The target, a nucleoside 2-deoxyribosyltransferase from Bacillaceae: MHTYDWTLNNRATSLQALEKIGQEELAAVKNSDFIIVILPAGKGSHIELGIAIGLGKKIFLYSPNKEVNNLEATSTFYHLPEVNKCYGEVEDLIETVIALTI

The starting binder, a nanobody: QVQLQESGGGLVQSGGSLRLSCAASRNISYFAAIGWYRQAPGNQRELVASIHRDGRTIYVDSVKGRFTISRDIAENTVYLQMNSLNPEDTAVYYCKGLDNENNQANFYWGKGTQVTVSS

A model of the two together, with the target as the first chain:
Amino acid sequence: MHTYDWTLNNRATSLQALEKIGQEELAAVKNSDFIIVILPAGKGSHIELGIAIGLGKKIFLYSPNKEVNNLEATSTFYHLPEVNKCYGEVEDLIETVIALTI
Amino acid sequence: QVQLQESGGGLVQSGGSLRLSCAASRNISYFAAIGWYRQAPGNQRELVASIHRDGRTIYVDSVKGRFTISRDIAENTVYLQMNSLNPEDTAVYYCKGLDNENNQANFYWGKGTQVTVSS
């Protein structure tokens, strides 16, 4: 799975549009074999991380700037066993996902 | 500190064979994946072959049927048997290991060994 930024900004024109987007994002997490979260990330990605943890999904947390190691910026949830931290280049992330999911 | 050391490179005629070795300073079953990359002058480094902890192997299409990755866990060594070599296989070959110690991806690179295939 090599989706990059597939959850980019959509202009929501109504509350009903926001609900639809949210339902689609939740369904995507539920149907996924694994989840990739790219740091730095926004509010939505962090909520998705929490959902993925709660569902027991395998998670790859890509932190190219190593934010996960900064005690002032990190989250305790990043350090749970189901969260697999990856640094380096995007190729390194892809290799890690392949090694740990197949 | 994990270290990887390649050997077995050299000059070989087109159609010939070489076997590369990658000796690890740690038990190779520790790695989630370990394998070979190559870089020819002026090109990006590319995957050649990889062997995963469970024994699964991956090959780039250009080497399938000609190259075989294998391992000897007792000797902590990964091998790349290269047959039917052609000049396009000329490159520096690097051993690369991946582990997932403490739920983070860690990568280790060897220093590389030169393979030169003459026509």

The site combined a target helix, bearing acidic D92 and E95 followed by T96, I98, A99 and L100, with the strand around K85 and nearby loops. The binder's CDR3 paired with the backbone of target K85 through N103 and A105, while its K96 formed salt bridges with the helix. CDR2 lay against target I98, A99 and I102.

Residues are numbered sequentially along each chain, without an antibody numbering scheme. All structures and binding changes were computed, and none was measured in the lab.

## Round 1: H52Y

When H52Y was introduced into the starting design, predicted binding improved. This CDR2 residue packed against target I98 and A99 before and after, so the larger ring may have covered the same hydrophobic patch better. The variant became the running best.

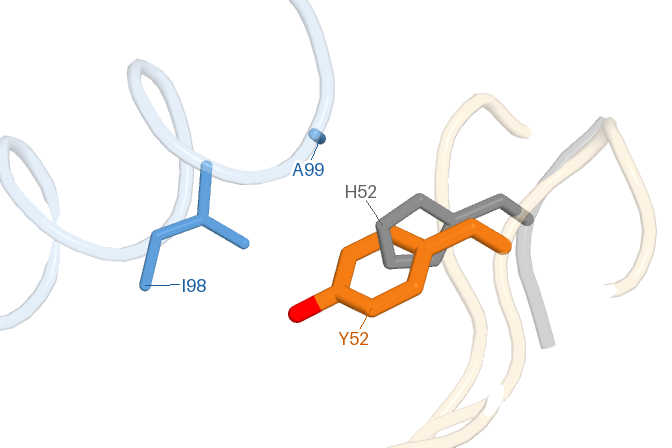
H52Y beside target I98 and A99, with the old side chain gray, the new one orange and target residues blue. Throughout, dashed lines are the polar contacts of just the one model drawn; the description keeps to bonds found in a majority of the models.

## Round 2: A32P/F107H

The prediction for A32P/F107H was stronger binding, and both substitutions were kept. In CDR1, proline settled against target L100, which alanine had only grazed. In CDR3, histidine preserved phenylalanine's packing against target D92 and E95 and added hydrogen bonds to T96 and the D92 backbone. A polar ring plausibly suited this polar stretch, although either substitution could have supplied the gain.

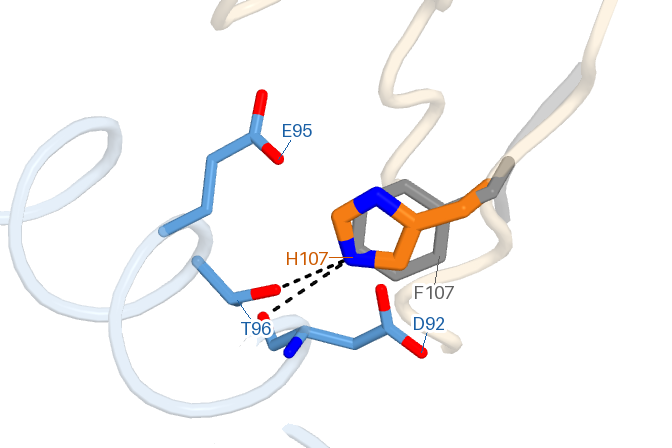
F107H beside target D92, E95 and T96.

## Round 3: Y52V/D54I

With Y52V/D54I, the binder was expected to bind far less tightly, and the pair was dropped. In CDR2, Y52 had covered target I98, A99 and I102, while D54 had only brushed I102. The variant could not be placed reliably, leaving the missing ring as a likely but unproven cause.

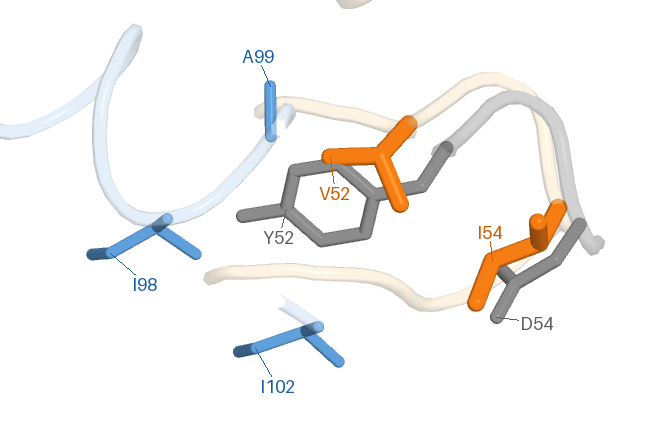
Y52V/D54I beside target I98, A99 and I102.

## Round 4: Y52A/N103D

The Y52A/N103D mutant was predicted to bind much less avidly than the running best and was discarded. No dependable complex emerged. The ring at 52 was again removed, and a charge replaced CDR3's N103, which had hydrogen-bonded to the backbones of target P81 and K85. Either change could have hurt.

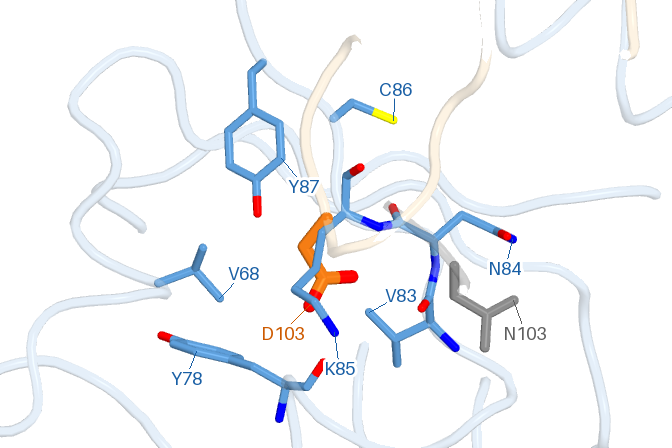
N103D, laid onto the earlier design's pose, near target V83, N84 and K85.

## Round 5: K96G/A105G

When K96G/A105G was introduced, modelled binding weakened sharply, so the running best stood. The binder's position became uncertain. These CDR3 glycines removed the lysine that bridged to target D92 and E95 and the methyl group that rested on C86 and T96, and may also have loosened the loop.

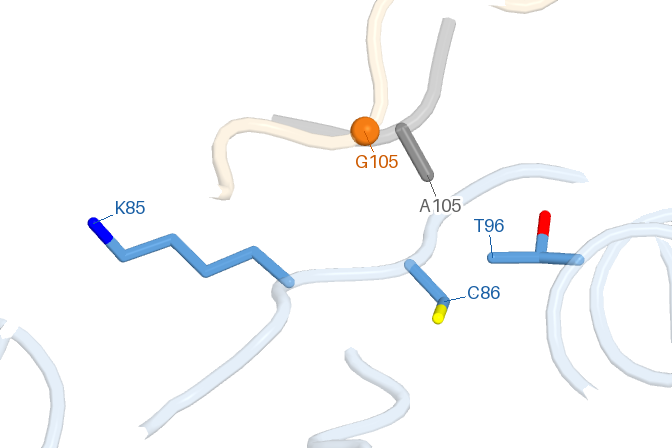
A105G beside target K85, C86 and T96.

## Round 6: D54N/Q104L

For D54N/Q104L, predicted binding was flat, and neither substitution was kept. Binder N54 gained a hydrogen bond to the backbone of target I102. In CDR3, leucine lay against target K85 and Y87 but gave up glutamine's hydrogen bond to Y87. The effects may have cancelled, or each may have been small.

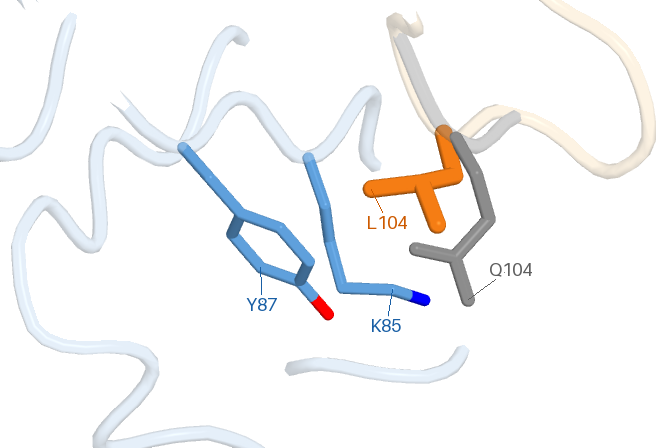
Q104L beside target K85 and Y87.

## Round 7: R56K/A105K

With R56K/A105K, much looser binding was expected, and the pair was set aside. In CDR2, K56 met target I102 more fully than arginine had. K105 kept alanine's contacts and reached target N84 and L100, but binder N100 lost its hydrogen bond to N84. The long lysine may have displaced a useful interaction.

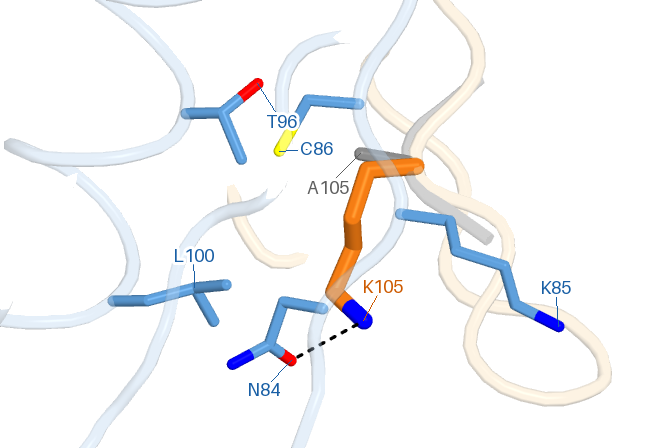
A105K beside target N84, K85, C86, T96 and L100.

## Round 8: R56Y/K96Q

The R56Y/K96Q mutant was computed to bind far less avidly and was not kept. It gave no trustworthy arrangement on the target. Binder R56 had only skimmed target I102, so suspicion fell mainly on neutral glutamine, which could not reproduce lysine's salt bridges to target D92 and E95.

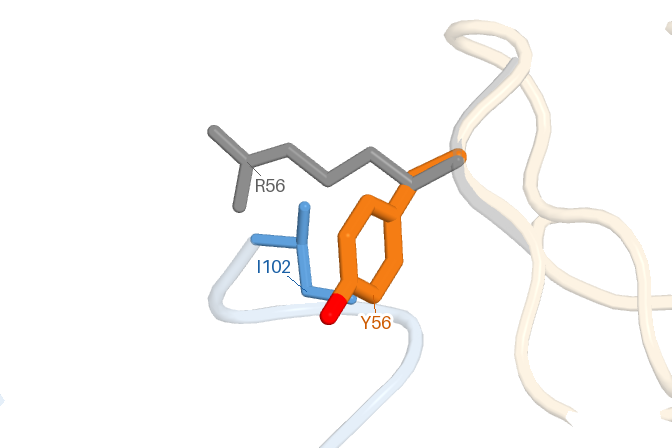
R56Y, laid onto the earlier design's pose, near target I102.

## Round 9: L98P

When L98P was introduced, predicted binding fell steeply, and leucine stayed. This CDR3 residue had rested on target T96. Proline restricts the backbone and lacks an amide hydrogen, so it may have distorted the loop, though the modelled complex was too uncertain to tell.

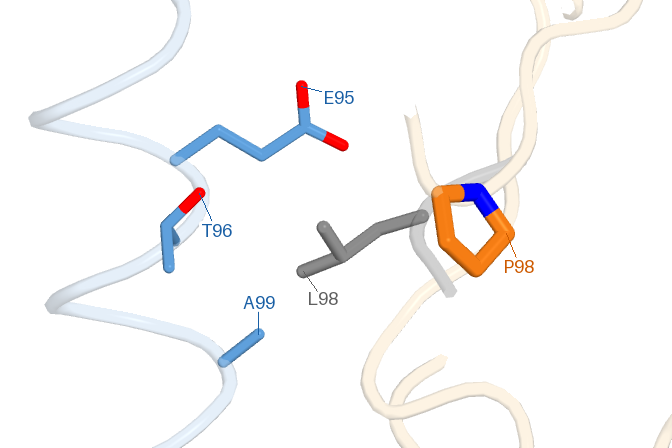
L98P, laid onto the earlier design's pose, near target E95, T96 and A99.

## Round 10: L98N/H107Y

The prediction for L98N/H107Y was a large drop in binding, leaving the running best unchanged. No reliable placement was found. Asparagine made a hydrophobic contact polar, while tyrosine may have been too long to reproduce histidine's hydrogen bonds to target D92 and T96.

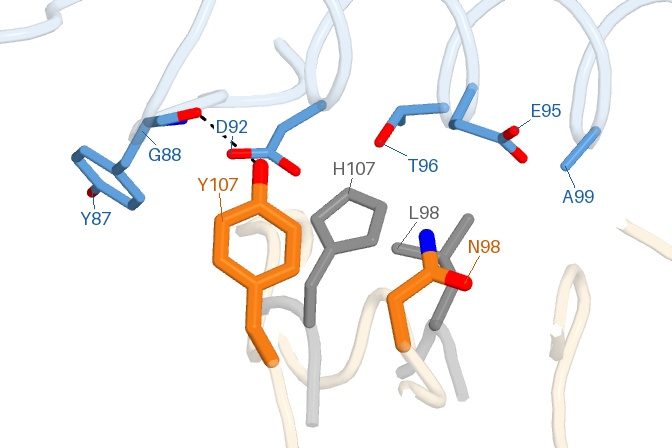
L98N/H107Y beside target D92, E95, T96 and A99.

## Round 11: N100G/Q104I

With N100G/Q104I, the binder was expected to hold far less tightly, and both were dropped. In CDR3, glycine lost asparagine's hydrogen bond to target N84 and its packing against L100. Isoleucine lay against target K85 and Y87 without glutamine's hydrogen bond. Leucine had done likewise in the neutral round 6, suggesting that N100G was the costlier substitution.

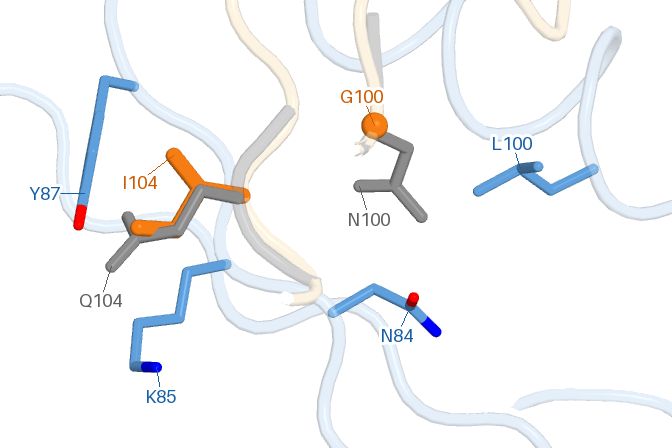
N100G/Q104I beside target N84, K85, Y87 and L100.

## Round 12: A105Q

The A105Q mutant was predicted to bind much less avidly and was rejected. Glutamine kept the backbone pairing with target K85 and added hydrogen bonds to T96 and the backbones of Y87 and D92. However, binder H107 lost its own bonds to target D92 and T96. As in round 7, a larger residue at 105 apparently gained contacts at a neighbour's expense.

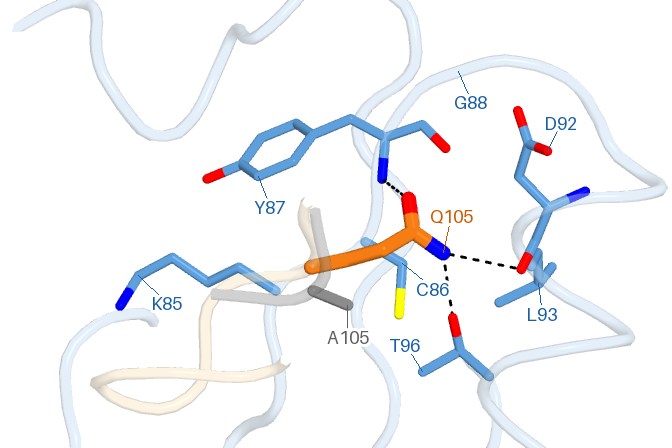
A105Q beside target K85, C86, Y87, D92 and T96.

## Round 13: K96P

When K96P was introduced, computed binding weakened greatly, so lysine was retained. The salt bridges to target D92 and E95 vanished, as did binder H107's hydrogen bonds. New bonds from binder Y37 and S50 to those acids did not compensate. Lost charge fitted all the replacements at 96, although proline may also have bent the backbone.

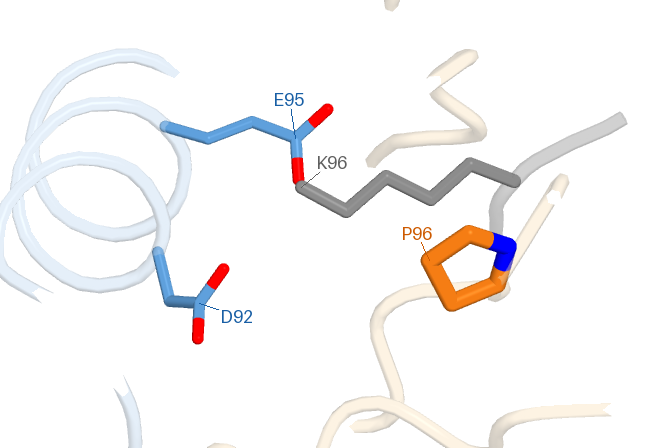
K96P beside target D92 and E95.

## Round 14: L98S

For L98S, predicted binding was sharply down, and the variant was discarded. Its placement was unreliable. Because serine also failed without proline's backbone constraints, leucine's hydrophobic bulk probably mattered, either against target T96 or in supporting CDR3.

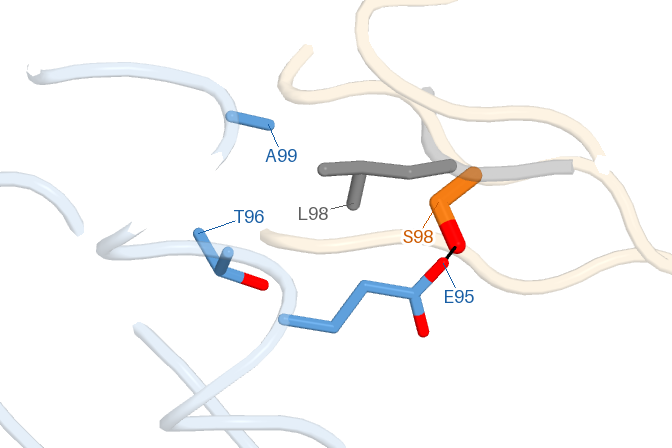
L98S beside target E95, T96 and A99.

## Round 15: D54G/R56F

With D54G/R56F, the binder was expected to bind about as tightly as the running best, which stayed in place. Glycine gave up a marginal contact with target I102, while phenylalanine packed against it more fully than arginine had. Binder S50 and Y52 gained hydrogen bonds to target E95, with no evident net benefit.

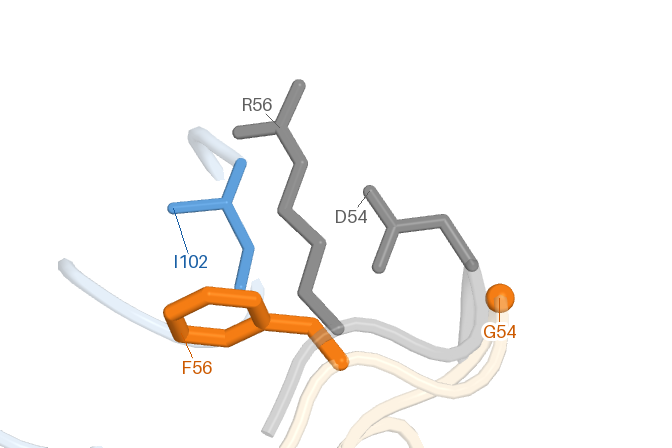
D54G/R56F beside target I102.

## Round 16: I58R/Q104D

The I58R/Q104D mutant was predicted to bind more avidly and became the running best. In CDR2, I58 had made no consistent contact, whereas arginine formed a salt bridge with target E95 and lay against I98. D104 turned packing against target K85 into a salt bridge and kept the hydrogen bond to Y87. Both substitutions matched an opposite charge, a plausible source of the gain, but their shares were not separated.

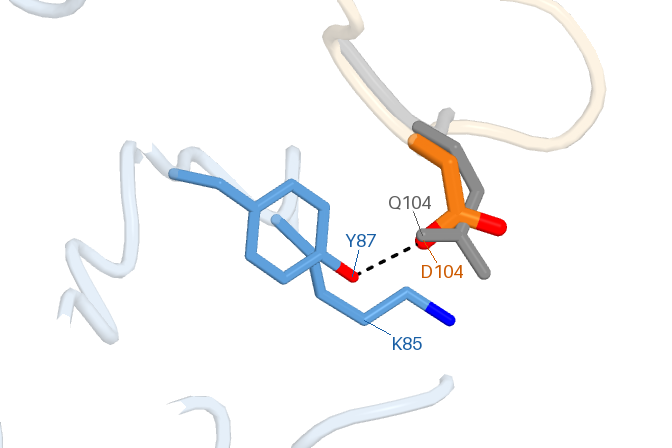
Q104D beside target K85 and Y87.

## What the predictions favored

The best design overall: QVQLQESGGGLVQSGGSLRLSCAASRNISYFPAIGWYRQAPGNQRELVASIYRDGRTRYVDSVKGRFTISRDIAENTVYLQMNSLNPEDTAVYYCKGLDNENNDANHYWGKGTQVTVSS

It carried A32P/H52Y/I58R/Q104D/F107H and was predicted to bind far better than the start, with moderate confidence in the modelled interface.

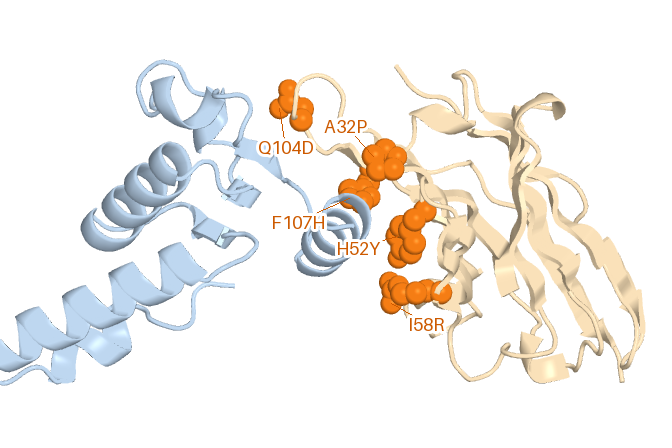
The final complex, with the target pale blue, the binder pale orange and side chains that differ from the start as orange spheres.

Along the target helix, the predictions favored positive and polar partners for D92, E95 and T96: lysine at binder position 96, arginine at 58 and histidine at 107. They also favored tyrosine at 52 over target I98 and A99, leucine at 98 against T96, and proline at 32 against L100. Along the strand, they favored backbone pairing through binder N103 and A105, asparagine at 100 facing target N84, and aspartate at 104 facing K85. Of the retained substitutions, only H52Y was tested alone.

Binder positions 54 and 56 appeared tolerant. The changes to avoid were removing the charge at 96, replacing leucine at 98 with proline or a small polar residue, and enlarging alanine at 105, where extra contacts came with weaker predicted binding. Paired substitutions also argued against shrinking the side chains at 52 and 100.